# Side-chain recognition at a basic surface of a Pseudomonas GIY-YIG protein

The target was a GIY-YIG domain-containing protein from Pseudomonas: MDFDFYPCGVDEKKPLLYLWQIEDAQGGVLYRYVGKANGGSKRPLTQYLRNVRNLQAGKPYRKGKPDAFREVHRKLADAAVRGYRLSLHLLENVAQIESIYDVESSAQRQYCTPPYCDLPANRSAK

The starting design was a helical minibinder of 93 residues: SYEELIEEERKKIEKEAKEVYKEMYEVLKKEIKDKEAKEILKDIFEEIADDVREKPEDYAEAVKLSDKEKEKVMEEVKEDVKKELKEEKKENQ

In silico complex, binder last:
Amino acid sequence: MDFDFYPCGVDEKKPLLYLWQIEDAQGGVLYRYVGKANGGSKRPLTQYLRNVRNLQAGKPYRKGKPDAFREVHRKLADAAVRGYRLSLHLLENVAQIESIYDVESSAQRQYCTPPYCDLPANRSAK
Amino acid sequence: SYEELIEEERKKIEKEAKEVYKEMYEVLKKEIKDKEAKEILKDIFEEIADDVREKPEDYAEAVKLSDKEKEKVMEEVKEDVKKELKEEKKENQ
Repeated sequence: MDFDFYPCGVDEKKPLLYLWQIEDAQGGVLYRYVGKANGGSKRPLTQYLRNVRNLQAGKPYRKGKPDAFREVHRKLADAAVRGYRLSLHLLENVAQIESIYDVESSAQRQYCTPPYCDLPANRSAK
Repeated sequence: SYEELIEEERKKIEKEAKEVYKEMYEVLKKEIKDKEAKEILKDIFEEIADDVREKPEDYAEAVKLSDKEKEKVMEEVKEDVKKELKEEKKENQ
């Protein structure tokens, strides 16, 4: 999976929020996903690549949970096949790791609200 | 209310499953000596913790894993760590 990486001056070794974005050929945003990484940017750089590769190859997500790919994995894999532009942005560091879920939720509402994205604001069917 | 009882059950499963996986993480952390392998291990268990938070109901059986089943999960994680470490070494060449 090829994607553009924008570290944006964020400290990659500290807790951070990140954004995956999918754009069509005209630069229109089709999908956004905000996540968090307690250990820095290594997680979005390695785990998402592995998950998309496994999904595309028909390999299991995890041996005991072969079909548990998240919607973001499916969206990224489909976008890669369609030739859409994929990008990963580091948004900000989170100073207190105990608040990272609240900061993540706020950023998800900011970036992932329709029309761009149905996750994770829809996790509880709101 | 019924909705409150369902949400309490989800939080209970989430807590118990996270504790089971945390115990496995602590075991594997002691077995793995390579610094980069330890970082990969930490990343894998963070992914698992996020999966448990996202869909706790899919992890209700985690609290019932036998010792043999836990060993199988830990062996699978060790294989994933080896694969990721190989991928990182290829990128450094």

The site on the target was rich in positive charge, with K36 on a strand, K42, R43, R50 and R53 in helices, and R62, K63, K65 and R70 in loops. Among these lay the target's polar Q47 and N51 and aromatic Y61 and Y101. The binder met this surface mainly through its acidic helix 2, with further contacts from helices 3 and 4.

All structures and binding changes described here came from computational prediction, not from measurement. Substitutions always refer to the binder, and each variant was made from, and compared with, the best design so far.

## Round 1: D50N/E76L

The D50N/E76L variant was predicted to bind far worse, and no reliable complex emerged. Binder D50, on helix 2, had formed salt bridges with target K36 and R43, while E76, on helix 4, had rested against target K63. Asparagine keeps the shape of aspartate but lacks its charge, and leucine is nonpolar. Losing negative charge beside basic residues was a plausible cause, although neither substitution was tested alone.

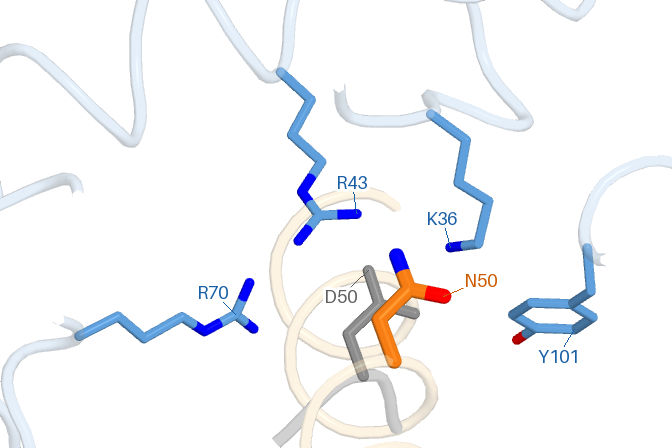
D50N near target K36 and R43, with the variant laid onto the earlier design's pose; the old side chain is gray, the new one orange and target residues blue. Only one of the repeated predictions is pictured each time, with dashes for its possible hydrogen bonds; only those that persist from model to model count as bonds in the text.

## Round 2: E47Y/R53F

With E47Y/R53F, the modelled interaction got much weaker, and the binder could not be placed with confidence. On helix 2, E47 had lain against target Q47 and Y61, paired with R50 and hydrogen-bonded to N51. Binder R53 had lain against target Y101 and paired with E104. Aromatic rings could preserve neither salt bridge, and their bulk may have fitted poorly as well.

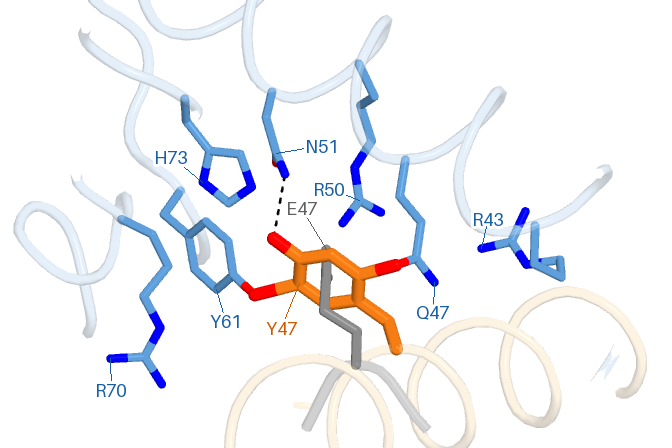
E47Y among target Q47, R50, N51 and Y61.

## Round 3: D50P

D50P alone was computed to be highly unfavorable, again leaving no dependable pose. Proline removed the carboxylate that had bridged target K36 and R43. It also lacks the backbone NH needed for helical hydrogen bonding, so the result could reflect a distorted helix 2 as well as lost charge.

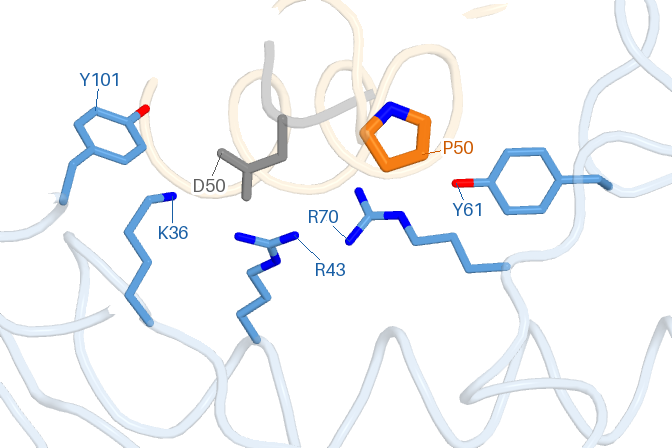
D50P near target K36 and R43, with the variant laid onto the earlier design's pose.

## Round 4: E84Y

E84Y was predicted to boost binding. On helix 4, the glutamate's salt bridge with target R50 gave way to a tyrosine packed against the same arginine. Elsewhere, binder D43 and E46 settled against target R43, and binder E54 against target R70.

An aromatic ring offers arginine a broad surface and can attract its positive charge. That contact, or the closer seating of helix 2, apparently outweighed the lost ion pair. This variant became the best design so far.

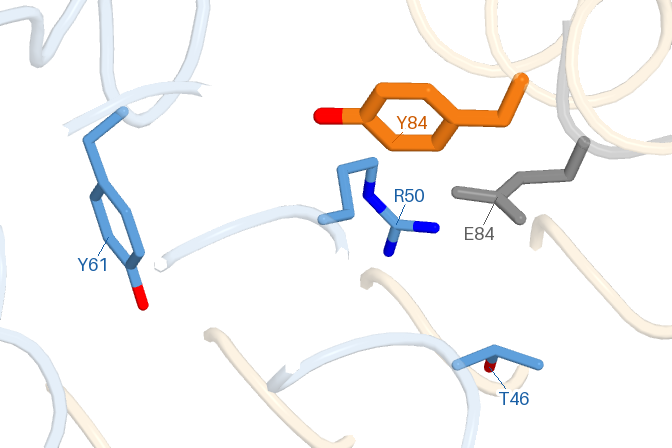
E84Y beside target R50, with T46 and Y61 also drawn.

## Round 5: I44L/A62I

The pair I44L/A62I was computed to be favorable. On helix 2, I44 had only grazed target Q47, and leucine grazed both Q47 and R62. Binder position 62, on helix 3, had no lasting target contact before or after.

These small differences did not explain the gain. Leucine suits a helix better than isoleucine does, and a larger residue at 62 might have improved the binder's internal packing, but both ideas remained conjecture. Both substitutions were carried forward.

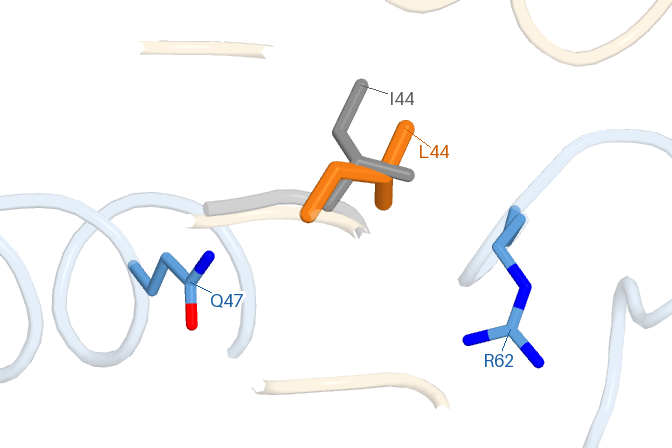
I44L near target Q47 and R62.

## Round 6: Y25K/A49E

The modelled interaction got stronger with Y25K/A49E. Position 25, on helix 1, made no stable contact with the target as either residue. On helix 2, A49 had made none either, but the longer glutamate reached target Y101 and formed a hydrogen bond.

A carboxylate is a good acceptor for a tyrosine hydroxyl, making this bond an attractive explanation, though a contribution from K25 could not be excluded. Both substitutions joined the best design so far.

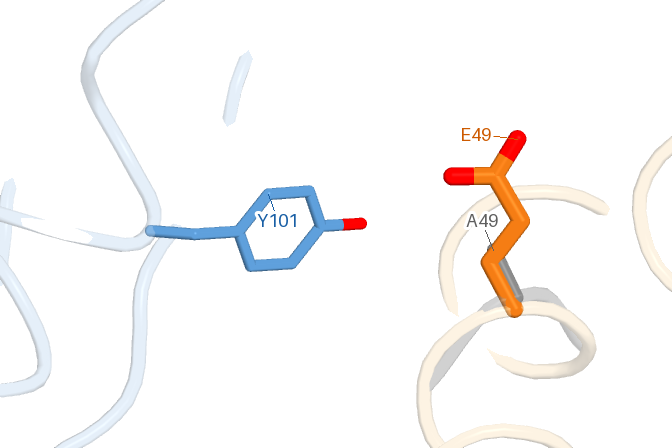
A49E beside target Y101.

## Round 7: E76D

E76D was predicted to be neutral. Aspartate kept the negative charge and lay against target K63 as glutamate had, suggesting that this loop contact tolerated a shorter side chain. The substitution was not kept.

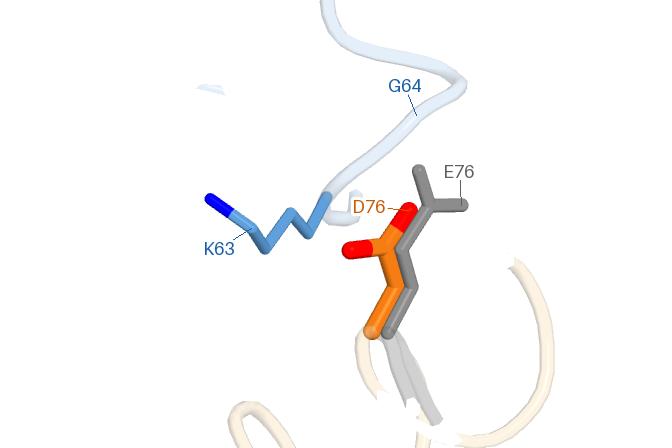
E76D beside target K63 and G64.

## Round 8: E75Q/E76D

E75Q/E76D left predicted binding essentially unchanged. Binder D76 again rested on target K63, while its helix 4 neighbor at 75 had no persistent target contact as glutamate or glutamine. A charge outside the interface thus appeared dispensable, even opposite so basic a target.

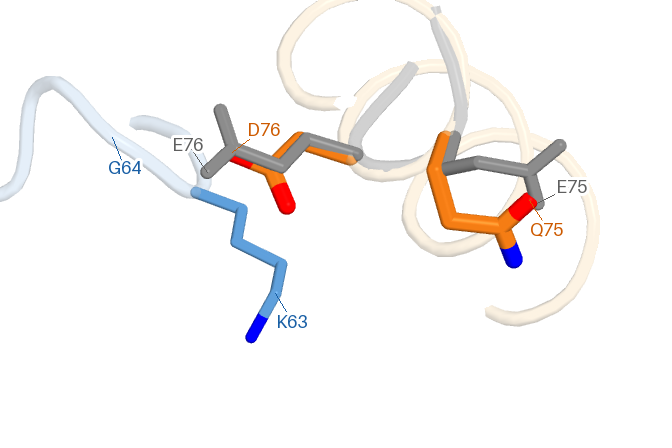
E76D and E75Q, shown with target K63 and G64.

## Round 9: R10N/E76D

R10N/E76D was also computed to be neutral. On helix 1, R10 had brushed target S124, and asparagine lost that marginal contact. Binder D76 stayed against target K63, while binder K72 came near that same positively charged residue. Together these shifts had no evident net effect.

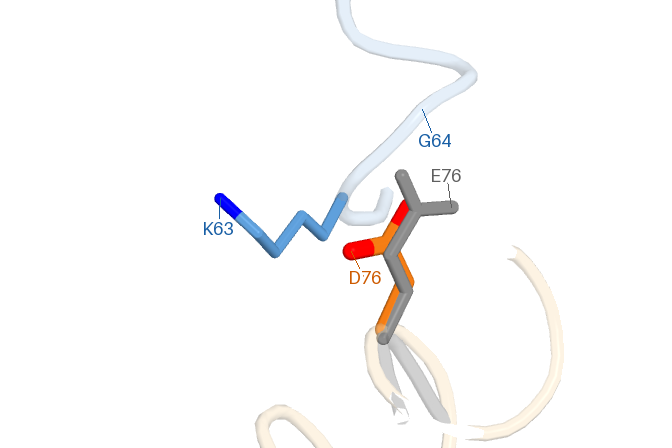
E76D beside target K63 and G64.

## Round 10: E76D/E79D

With E76D/E79D, the modelled interaction stayed about the same. Binder E79, on helix 4, had formed a salt bridge with target K63, and now both aspartates packed against that lysine and paired with it. Binder R10 also approached the like-charged target R123. That repulsion may have offset a gain, or a lysine already paired with an acid may have had little more to give.

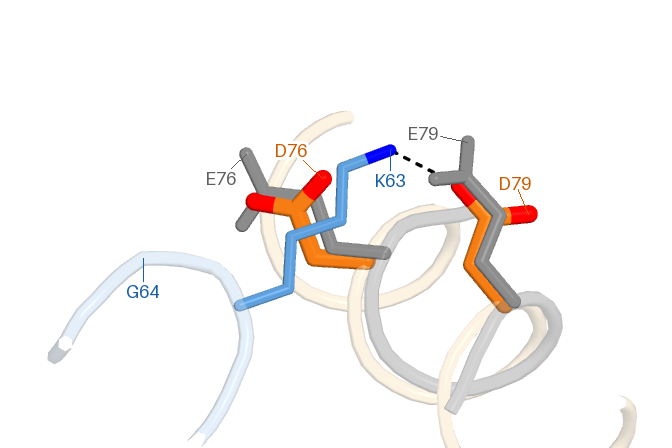
E76D and E79D near target K63 and G64.

## Round 11: K18Y/E47P

K18Y/E47P was predicted to diminish binding severely, and no credible complex was obtained. Binder K18, on helix 1, had made no regular target contact, whereas E47 had packed against target Q47 and Y61 and hydrogen-bonded to N51. Proline could not supply that bond and would tend to bend helix 2. It was the likelier cause, though it was not tested alone.

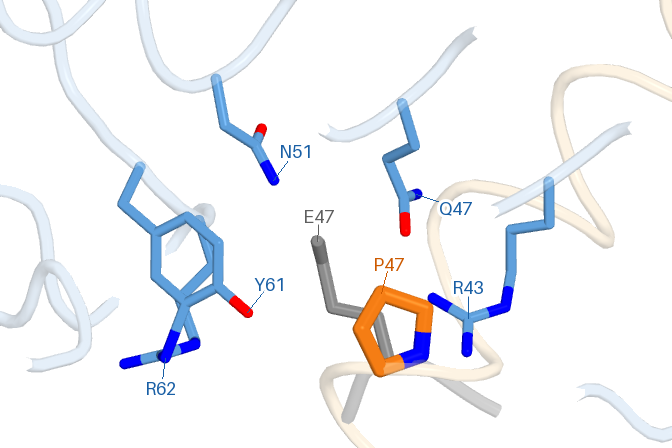
E47P among target Q47, N51 and Y61.

## Round 12: R10A

R10A made no appreciable difference to predicted binding. Trimming the arginine to alanine removed its faint contact with target S124. As in round 9, this peripheral side chain seemed to contribute little.

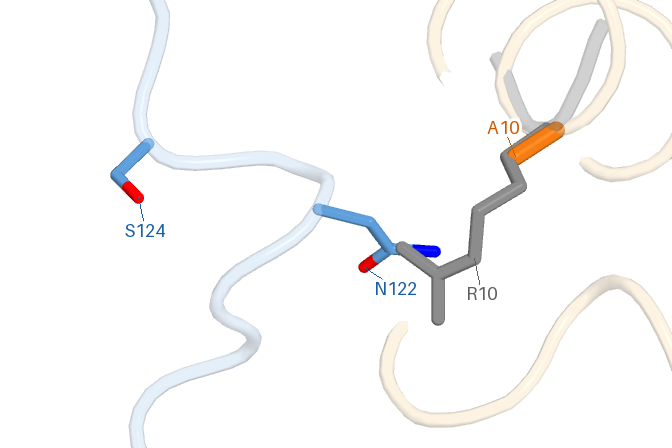
R10A near target N122 and S124.

## Round 13: E47W/I48Y

E47W/I48Y was predicted to be strongly deleterious. Tryptophan packed against target Q47, Y61 and R62 and hydrogen-bonded to Y61, but the bond to N51 disappeared. Binder Y48 lay against target R62, as isoleucine had.

Along helix 2, E46 lost its contact with target A37, E49 its bond to Y101, and D50 its salt bridge with R43. New salt bridges from binder D43 to target R43 and binder E87 to target R50 did not compensate. The two large rings probably shifted the helix, gaining local contact at their neighbors' expense.

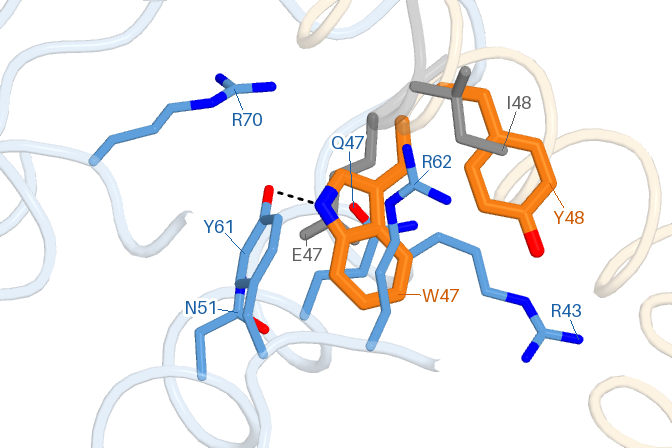
E47W and I48Y near target Q47, N51, Y61 and R62.

## Round 14: L44I/Y84E

L44I/Y84E, which restored two starting residues, was predicted to bind much worse. Binder E84 regained its salt bridge with target R50 in place of the ring packing, and I44 no longer brushed target R62. Binder E47 gained a salt bridge with target R62, but binder D80 lost its hydrogen bond to the backbone of target K63.

The result agreed with round 4 in favoring tyrosine at 84, although the share due to position 44 was unknown.

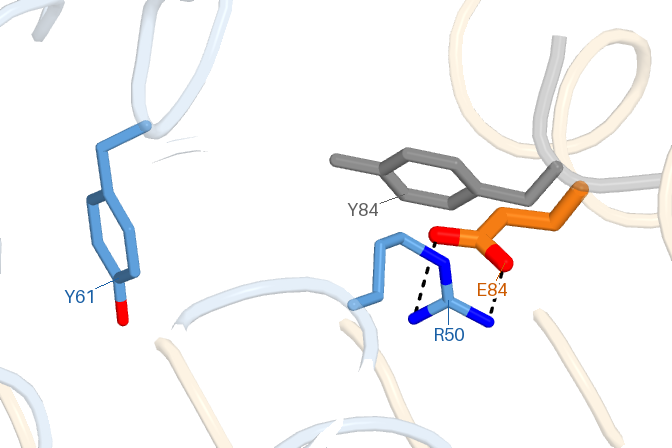
Y84E beside target R50 and Y61.

## Round 15: E7S/D50P

The modelled interaction became far weaker with E7S/D50P, and the binder found no well-defined position. Its E7, on helix 1, had lacked any steady target contact, whereas D50 had still bridged target K36 and R43. D50P alone had produced the same result in round 3, so the proline was probably sufficient here too.

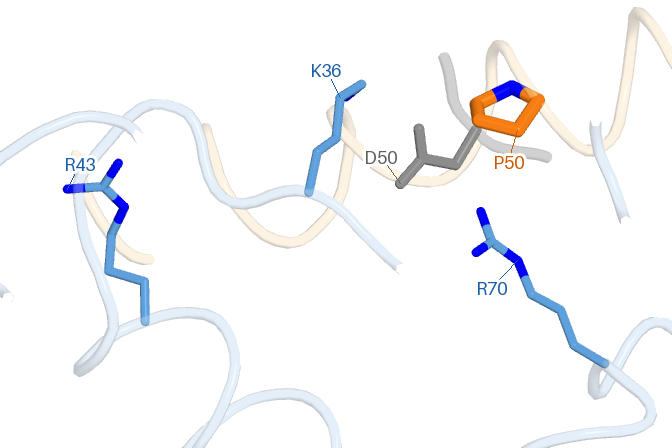
D50P near target K36, R43 and R70.

## Round 16: E47N/E91R

E47N/E91R was computed to be unfavorable, though less so than the other variants at position 47. Asparagine hydrogen-bonded to target Q47, Y61 and R70, but gave up glutamate's packing and its bond to N51. On helix 4, E91 had paired with target R53, whereas arginine only skimmed target T46. Binder E87 gained a salt bridge with target R50.

Both substitutions made the binder less negative against a positive surface, which may explain the loss, but their effects could not be separated.

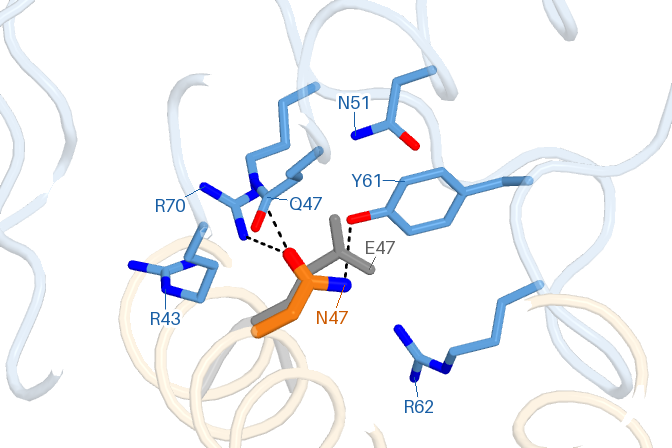
E47N among target Q47, N51, Y61 and R70.

## Round 17: E79D

E79D was predicted to be neutral. The shorter acid kept the salt bridge with target K63 and also packed against it, while binder R53 gained a backbone hydrogen bond with target R123. These additions brought no clear advantage, and the substitution was not kept.

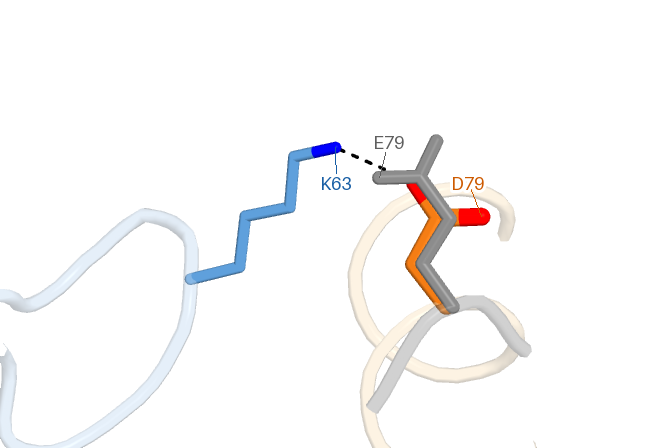
E79D beside target K63.

## The resulting design

The best design overall came from round 6 and carried Y25K/I44L/A49E/A62I/E84Y. It was predicted to bind far better than the starting design, with a confidently modelled interface.

Its sequence was: SYEELIEEERKKIEKEAKEVYKEMKEVLKKEIKDKEAKEILKDLFEEIEDDVREKPEDYAEIVKLSDKEKEKVMEEVKEDVKKYLKEEKKENQ

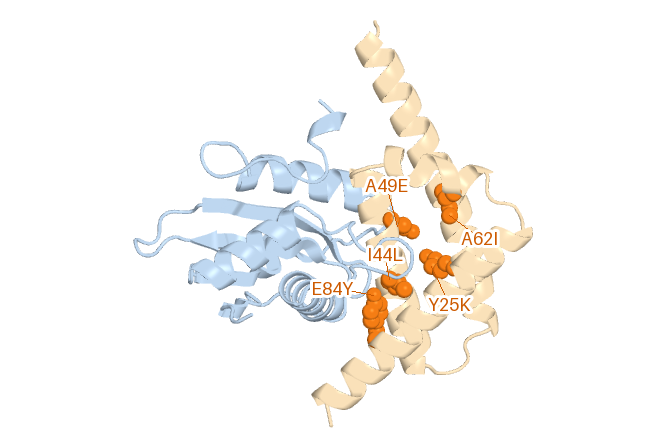
The whole final complex, with the target pale blue, the binder pale orange and side chains that differ from the start as orange spheres.

## What the target wants from a binder

The predictions favored an intact, acidic helix 2. Binder E46 and D50 paired with target K36 and R43, D51 with R62 and R70, and E54 with R70. Binder E47 fitted against target Q47, N51 and Y61, and every variant replacing it was predicted to bind worse, though each carried another substitution. At the target's Y101, the favored design placed E49 as a hydrogen-bond acceptor beside binder R53, which also paired with target E104.

On helix 4, the predictions favored tyrosine over glutamate at 84, facing target R50, the only gain traced to a single substitution. Either acid served at 76 and 79 beside target K63, while binder E87 and E91 paired with target R53 and binder E88 with target K42. The binder's K25, L44 and I62 came from favorable pairs, with their individual roles unresolved.

The predictions argued against proline in helix 2, large rings around positions 47 and 48, and loss of the acids at 47 and 50. Added contacts alone were a poor guide, since a substitution could gain local contacts while the interface as a whole was computed to be no better, or worse.